# Side-chain swaps in a minibinder against ArsC

The target was the protein ArsC, or possibly one domain of it.

Target sequence: MENKSVLFLCTGNTARSQMAEAFLRKYAGKHLQAYSAGLEPGAINPYTERVMREIGIDLSDQHSKSVKEYLGKMSFTYLITVCAKAEANCPTIFPGIGERLSWAFDDPAAVEGSEEEKLFKFREVRDQIEKRIKLWIEEQCISQE

The site consisted mostly of loops, edged by short stretches of helix, and the starting design was a three-helix minibinder of 63 residues.

Starting binder: NLGKYSDEWAMLLAEQMAYLVERGRSPEAVIERARRQAKSPEDEEFAKRRVDMARKELERRRQ

Modelled complex:
């Protein structure tokens, strides 16, 4: 049986797509191979690392990278954009994918304010992404073991 | 910047098409799959440009 692969795509690959990659790997890594990339890669946001660590998920094995690192080198069963900007700038036609999905989440890094206000938004988006992925795994009839 | 119908995207996706052909997919199957994904005349025009670029990339890779 061929393991299916998922590419989560956003602009920077510093928060939302990194969270999504980690959650999919945690809940469905036995059945799906999780990847993430950005259109304009940066570095994983320290708040991303912090809020994921709060729930026991370590991102040290992940890094921000360009979608160019995958194109021409591998294919994906699912392409999932996790921000509106990436969805708007990603072509509708994408060779080598089976299905394309769009899951828009707020940019937690756009919040200005105290450390507590930023952490609150990062936690909120983290929890939304976790919920969406768990639901999607159920929709695919995949065990969350 | 990668706009939705940019030349930069067209080149990257042409490299992806060439990759799929190198891995054993028929060129016709790759093209037909892309046509089924098109949702607008703009998508179809972009797909045509991408096929032309993929042909050039396959020639380059055959050295």
């Amino acid at each position: 049986m061929e393991n299916k692969s998922v590419l989560f795509l956003c602009t920077g690959n510093t928060a939302r797509s990194q969270m999504a990659e980690a959650f999919l790997r945690k809940y469905a890594g036995k059945h799906l191979q999780a990847y993430s990339a950005g259109l304009e890669p940066g570095a994983i946001n320290p708040y991303t690392e912090r809020v994921m660590r709060e729930i026991g998920i370590d991102l040290s094995d992940q890094h921000s990278k360009s979608v160019k690192e995958y194109l021409g080198k591998m294919s994906f069963t699912y392409l999932i954009t996790v921000c509106a900007k990436a969805e708007a700038n990603c072509p509708t036609i994408f060779p080598g994918i089976g299905e394309r999905l769009s899951w828009a989440f707020d940019d937690p890094a756009a919040v200005e304010g105290s450390e507590e206000e930023k952490l609150f938004k990062f936690r909120e988006v983290r929890d939304q992404i976790e919920k969406r992925i768990k639901l999607w795994i159920e929709e695919q009839c995949i065990s969350q073991e | 910047n990668l706009g939705k119908y940019s030349d930069e995207w067209a080149m990257l996706l042409a490299e992806q098409m060439a990759y799929l052909v190198e891995r054993g997919r028929s060129p016709e199957a790759v093209i037909e799959r892309a046509r089924r994904q098109a949702k607008s005349p703009e998508d179809e025009e972009f797909a045509k440009r991408r096929v032309d670029m993929a042909r050039k990339e396959l020639e380059r890779r055959r050295q």

On the target, the segment P91, T92, I93, F94 and P95 formed a largely nonpolar surface, with L39 and the stretch from V67 to S75 alongside. All structures here were computed, and effects on binding were read from scoring those models rather than from experiment. Each mutant was made from, and compared with, the best design at that point, called the template.

## Mutant 1: E8->D and Q16->F

In binder helix 1, E8 formed a salt bridge with target K68. Binder Q16 lay against target L71 and P95 and hydrogen-bonded to the backbone of G72 and M74. The mutant was predicted to bind far worse. It could not be placed reliably, so its contacts were unknown, but a phenyl ring cannot replace an amide's hydrogen bonds, and that loss may have contributed.

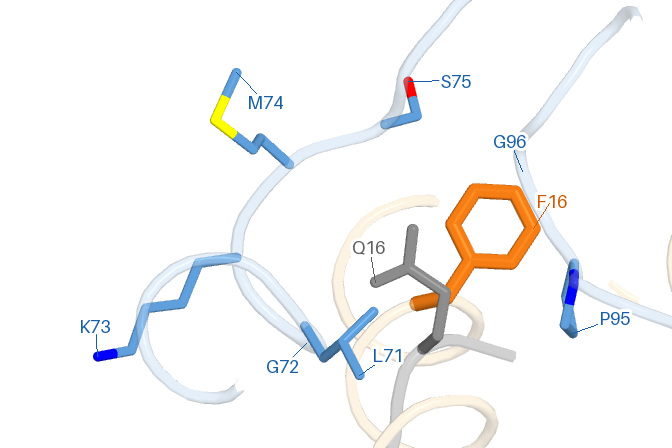
Q16->F laid onto the earlier pose near target L71 to S75, P95 and G96, with the old side chain gray, the new one orange and target residues blue. Dashes in these pictures mark polar contacts in a single prediction; a bond that most other predictions lack is treated as absent in the text.

## Mutant 2: R25->E and A47->L

Binder R25, in a loop, had no lasting target contact, while A47 in helix 3 just grazed target I93. The pair was expected to enhance affinity, and both swaps entered the template. E25 stayed free of the target, but L47 rested against I93. The longer side chain probably covered more nonpolar surface, although neither swap was tested alone.

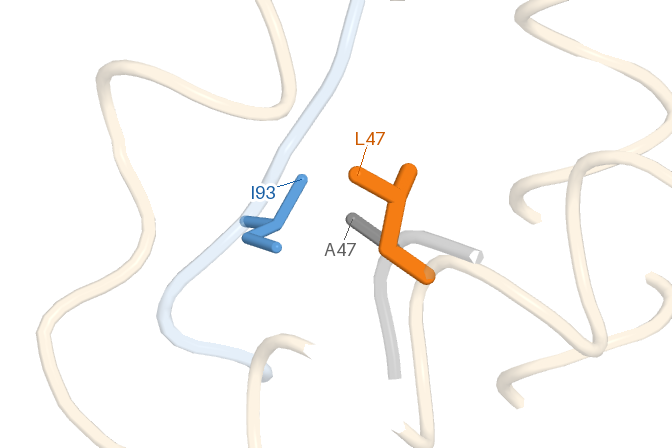
A47->L beside target I93.

## Mutant 3: E8->D and E15->N

In helix 1, E8 paired with target K68, and E15 brushed target L71 and G72. Predicted binding was essentially unchanged, so the template stayed. D8 lost the salt bridge and N15 only skimmed G72, suggesting that the charge pair added little, as is common where water competes for the charges.

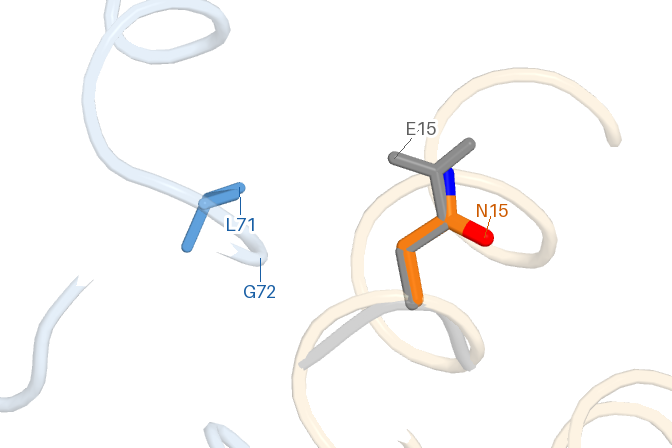
E15->N beside target L71 and G72.

## Mutant 4: K4->Y and Y19->E

K4, in the binder's opening loop, touched target N89 and hydrogen-bonded to T92. Y19 in helix 1 covered target G72, K73 and M74 and bonded to the K73 backbone. This mutant scored below the template. Y4 lay on target P91 instead, and E19 made no stable contact. Losing either the T92 bond or the ring's coverage could have been responsible.

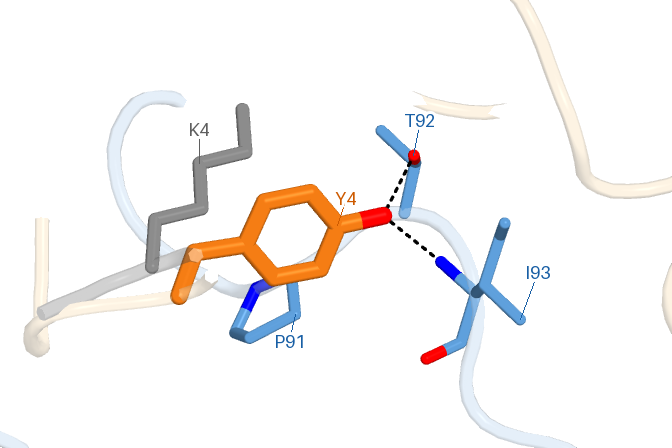
K4->Y near target P91, T92 and I93, with the old binder laid onto the new pose.

## Mutant 5: G3->S and Y19->F

Binder loop residue G3 grazed target N89, while Y19 spanned target G72 to M74 and bonded to the K73 backbone. The predicted effect was neutral, and neither swap was kept. S3 found no steady partner. F19 preserved the ring contacts without the hydrogen bond, so the tyrosine hydroxyl appeared dispensable.

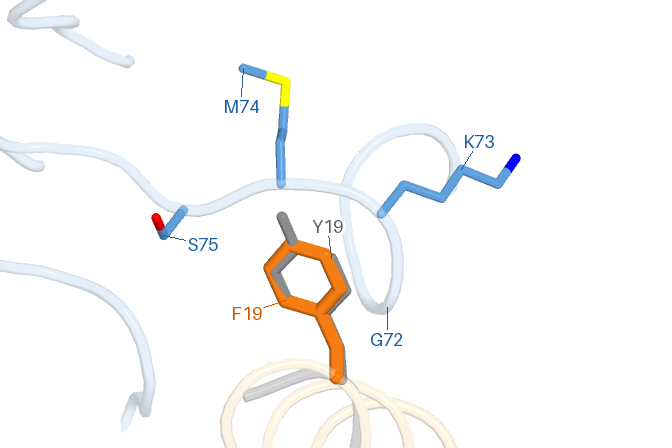
Y19->F beside target G72, K73, M74 and S75.

## Mutant 6: Y19->F and R50->L

Binder Y19 again started on target G72 to M74, and R50 in helix 3 only brushed target I93 and P95 in this template. The mutant was predicted to bind far better and became the template, carrying both swaps forward.

F19 kept the ring contacts and L50 settled against target I93. Binder F46 also reached I93, and binder R23 gained a hydrogen bond to target S75. Since Y19->F had made little difference alongside G3->S, R50->L was the likelier cause. Leucine can enclose an isoleucine without the cost of stripping water from a charge.

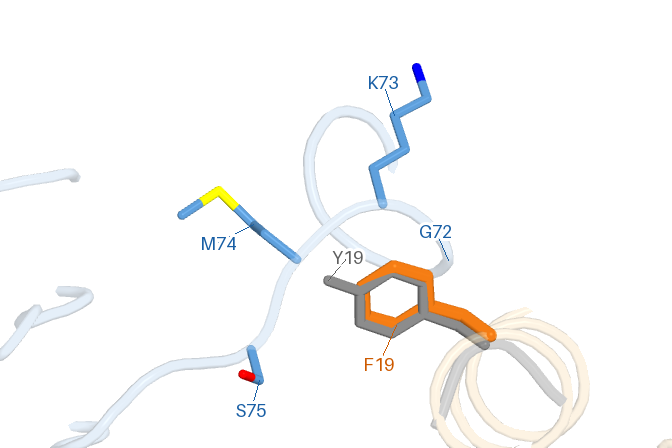
Y19->F with target residues G72 to S75.

## Mutant 7: L13->F and Q16->F

L13 in helix 1 sat among target L71, P91, F94 and P95, while binder Q16 now bonded to the target backbone at G72, M74 and P95. The predicted effect was strongly negative. F13 kept leucine's partners, but F16 touched G72, P95 and G96 without hydrogen bonds, and binder F19 lost target K73. Covering backbone polar groups without satisfying them was a plausible cost.

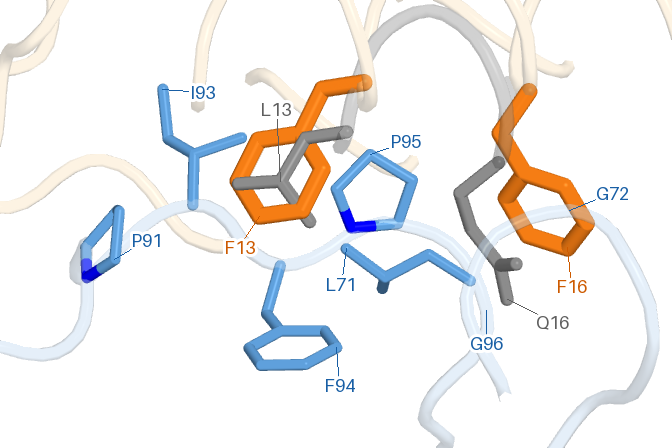
Q16->F and L13->F among target L71, G72, P91 and I93 to G96.

## Mutant 8: K39->R and D43->N

Binder loop residue K39 leaned on target T92, and D43 in helix 3 met both T92 and I93. These swaps were expected to reduce affinity. R39 lost contact, N43 barely reached its partners, and binder W9 lost its hydrogen bond to the target N89 backbone. Even conservative changes seemed able to loosen the fit around T92.

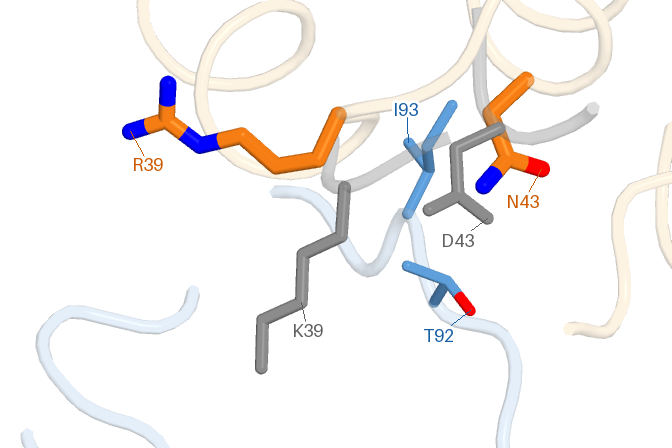
D43->N and K39->R beside target T92 and I93.

## Mutant 9: L2->M and E8->D

L2, in the binder's opening loop, touched target L39, while E8 by now only grazed target K68. The mutant scored level with the template and was not kept. M2 retained the L39 contact and D8 had no steady one, again suggesting that position 8 contributed little.

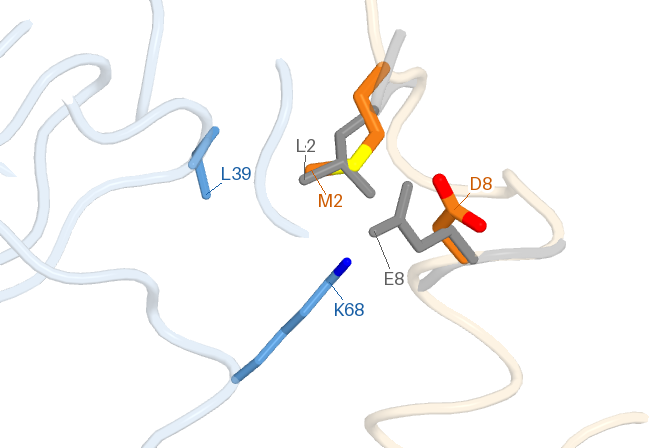
L2->M and E8->D with target L39 and K68.

## Mutant 10: G3->D and A38->P

Both binder residues lay in loops, G3 just reaching target N89 and A38 just reaching target I93. The result was a poorer predicted binder. P38 pressed against I93, but D3 had no stable partner, and binder W9 lost its N89 bond and its contacts with target C90 and F94. Removing glycine or adding proline restricts a backbone, which may have shifted the fit.

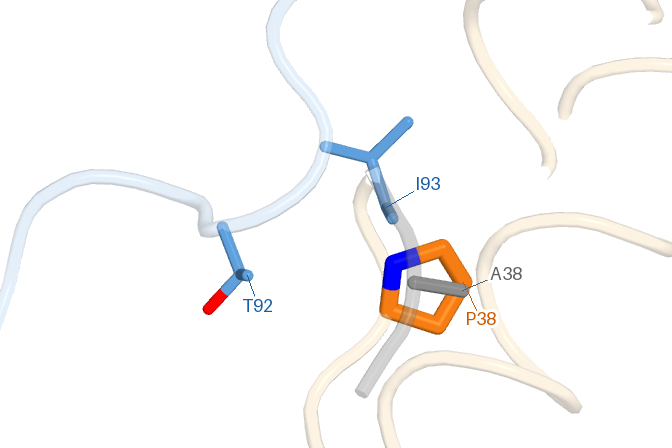
A38->P beside target T92 and I93.

## Mutant 11: L13->N and Q37->T

Binder L13 occupied the patch formed by target L71, P91, F94 and P95. Q37 in helix 2 touched target I93 and bonded to the F94 backbone. The mutant scored far below the template. N13 retained only P95, and T37 merely skimmed target T92 and I93. A polar amide probably suited the nonpolar patch badly, while threonine seemed too short to stand in for glutamine.

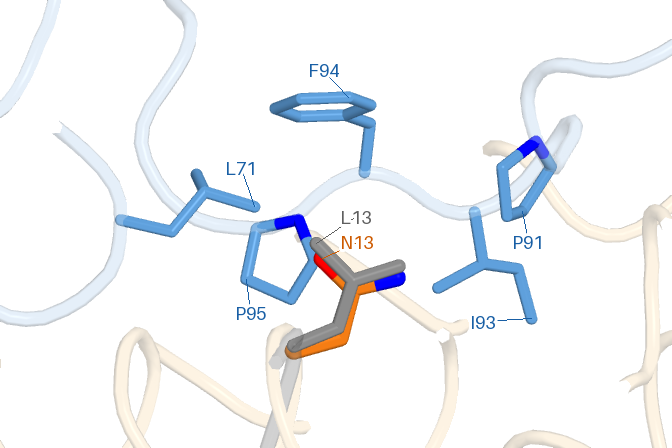
L13->N among target L71, P91, I93, F94 and P95.

## Mutant 12: L2->M and Q37->M

Binder L2 rested on target L39, and Q37 on target I93, with its bond to the F94 backbone. No appreciable change in affinity was expected, and the template stood. M2 made only glancing contacts. M37 lay against I93 and F94, while binder F46 and L50 lost I93. New nonpolar contact may have offset these losses and the missing hydrogen bond.

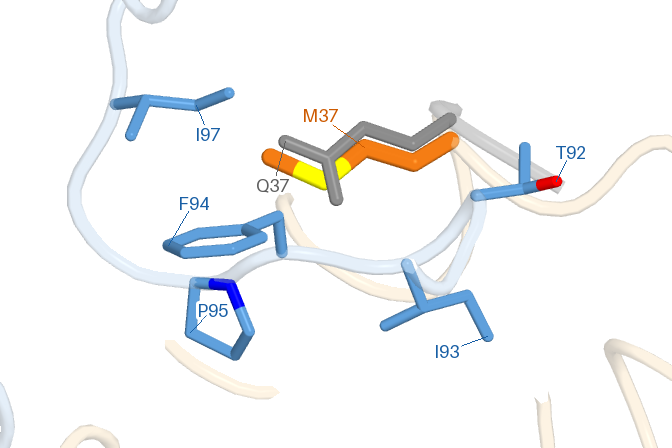
Q37->M near target T92 to P95 and I97.

## Mutant 13: Q16->F and L20->K

Binder Q16 bonded to the target backbone at G72, M74 and P95, and L20, a turn further along helix 1, covered target P95 and G96. The pair was expected to reduce affinity sharply. F16 made broad contact across both target loops, and K20 bonded to target S75 as binder R23 let go of it. Every mutant containing F16 had fared much worse, suggesting that bulk could not replace the amide, although that swap was never isolated.

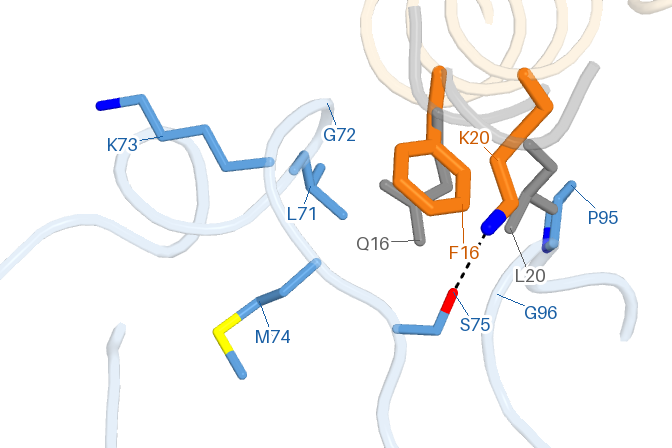
Q16->F and L20->K near target L71 to S75, P95 and G96.

## Mutant 14: K4->L and Q16->N

Binder K4 touched target N89 and P91 and bonded to T92, while Q16 bridged the two target loops. This mutant was predicted to bind worse. L4 kept only P91. N16 held the backbone bonds to target G72 and P95 but missed M74, presumably because it is one carbon shorter. Either lost hydrogen bond could have mattered.

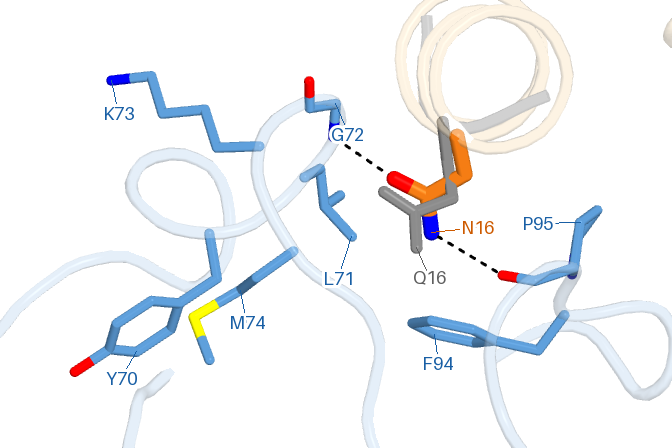
Q16->N near target Y70 to M74, F94 and P95.

## Mutant 15: L13->M and F19->E

In helix 1, L13 filled the patch between target L71 and P95, and F19 lay across target G72, K73 and M74. The swaps gave a much poorer predicted binder. M13 kept all of leucine's partners, whereas E19 held only G72, and binder W9 lost target C90 and F94. Removal of the ring seemed the likelier cause, and glutamate formed no compensating salt bridge with K73.

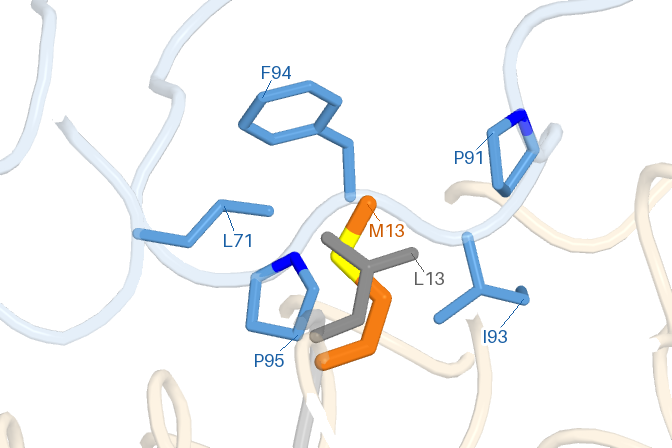
L13->M among target L71, P91, I93, F94 and P95.

## Mutant 16: L12->D and F19->E

L12 in helix 1 leaned on target K68 and L71, and F19 covered target G72 to M74. The predicted effect was large and negative. D12 kept its neighbours and gained a salt bridge to K68, while E19 again touched only G72. The new charge pair apparently could not repay the loss of nonpolar side chains.

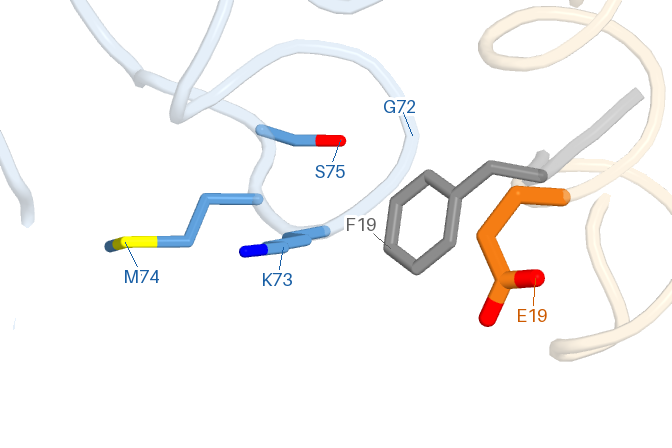
F19->E beside target G72, K73, M74 and S75.

## Mutant 17: L13->I and A34->L

Binder L13 contacted target L71, P91, F94 and P95, and A34 in helix 2 grazed target I93. The mutant scored below the template. L34 reached I93 and P95, but I13 lost L71 and F94, and binder Q16 lost its P95 bond. Isoleucine's branching near the backbone may have fitted poorly, or the added bulk at position 34 may have displaced neighbours.

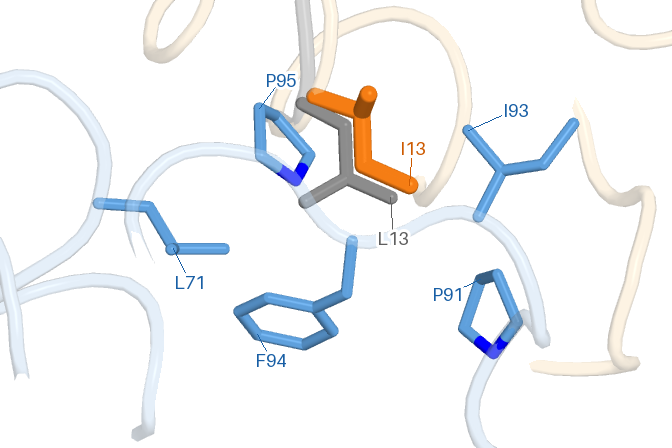
L13->I among target L71, P91, I93, F94 and P95.

## Mutant 18: L2->M and M17->W

Binder L2 touched target L39, and M17 in helix 1 rested on target P95. The mutant was predicted to bind worse. M2 made only light contacts, W17 had no steady partner, and binder L13, Q16 and L50 lost some of their hold. Because L2->M had been tolerated in other pairs, the bulky tryptophan was the more probable cause.

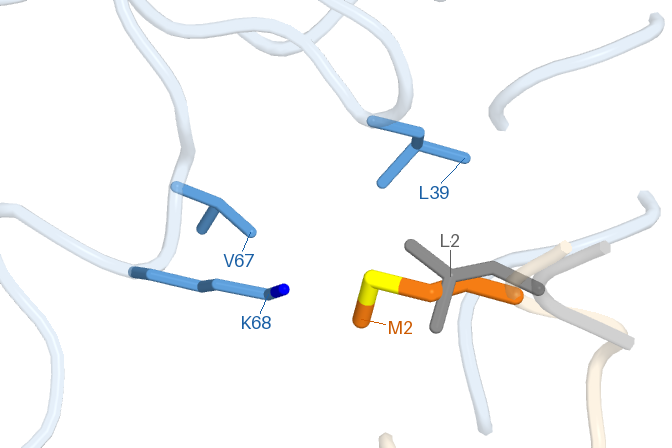
L2->M near target L39, V67 and K68.

## The final design

The best design was mutant 6, which carried Y19->F, R25->E, A47->L and R50->L. It was predicted to bind far better than the starting design, and its interface was modelled with confidence.

Final binder: NLGKYSDEWAMLLAEQMAFLVERGESPEAVIERARRQAKSPEDEEFLKRLVDMARKELERRRQ

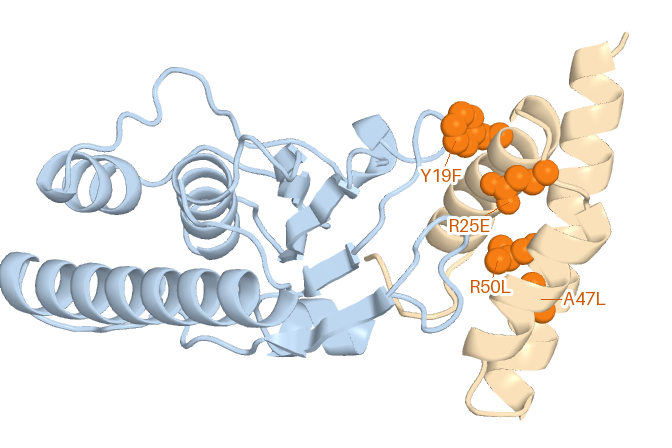
The whole final complex, with the target pale blue, the binder pale orange and the side chains that differ from the start as orange spheres.

## What this target wants from a binder

The predictions favored nonpolar cover for target I93, supplied by binder L47 and L50 together with F46. Along helix 1, they favored leucine at position 13 for the patch of target L71, P91, F94 and P95, and an aromatic ring at position 19, with no apparent need for a hydroxyl. Binder L12, M17 and L20 completed that nonpolar face. Binder W9 made broad contacts too, although no swap tested it.

Within this face, the models favored glutamine at position 16, whose amide reached the backbone of both target loops. They also supported keeping binder K4, K39 and D43 around target T92. Binder positions 2, 8 and 15 tolerated the swaps tried, and position 37 accepted methionine.

The predictions disfavored designs with large rings at binder position 16 or 17, acids at 12 or 19, or asparagine at 13, although paired swaps left each individual assignment an inference. An added salt bridge or nonpolar contact did not improve predicted binding when the central contacts of helix 1 were lost in exchange.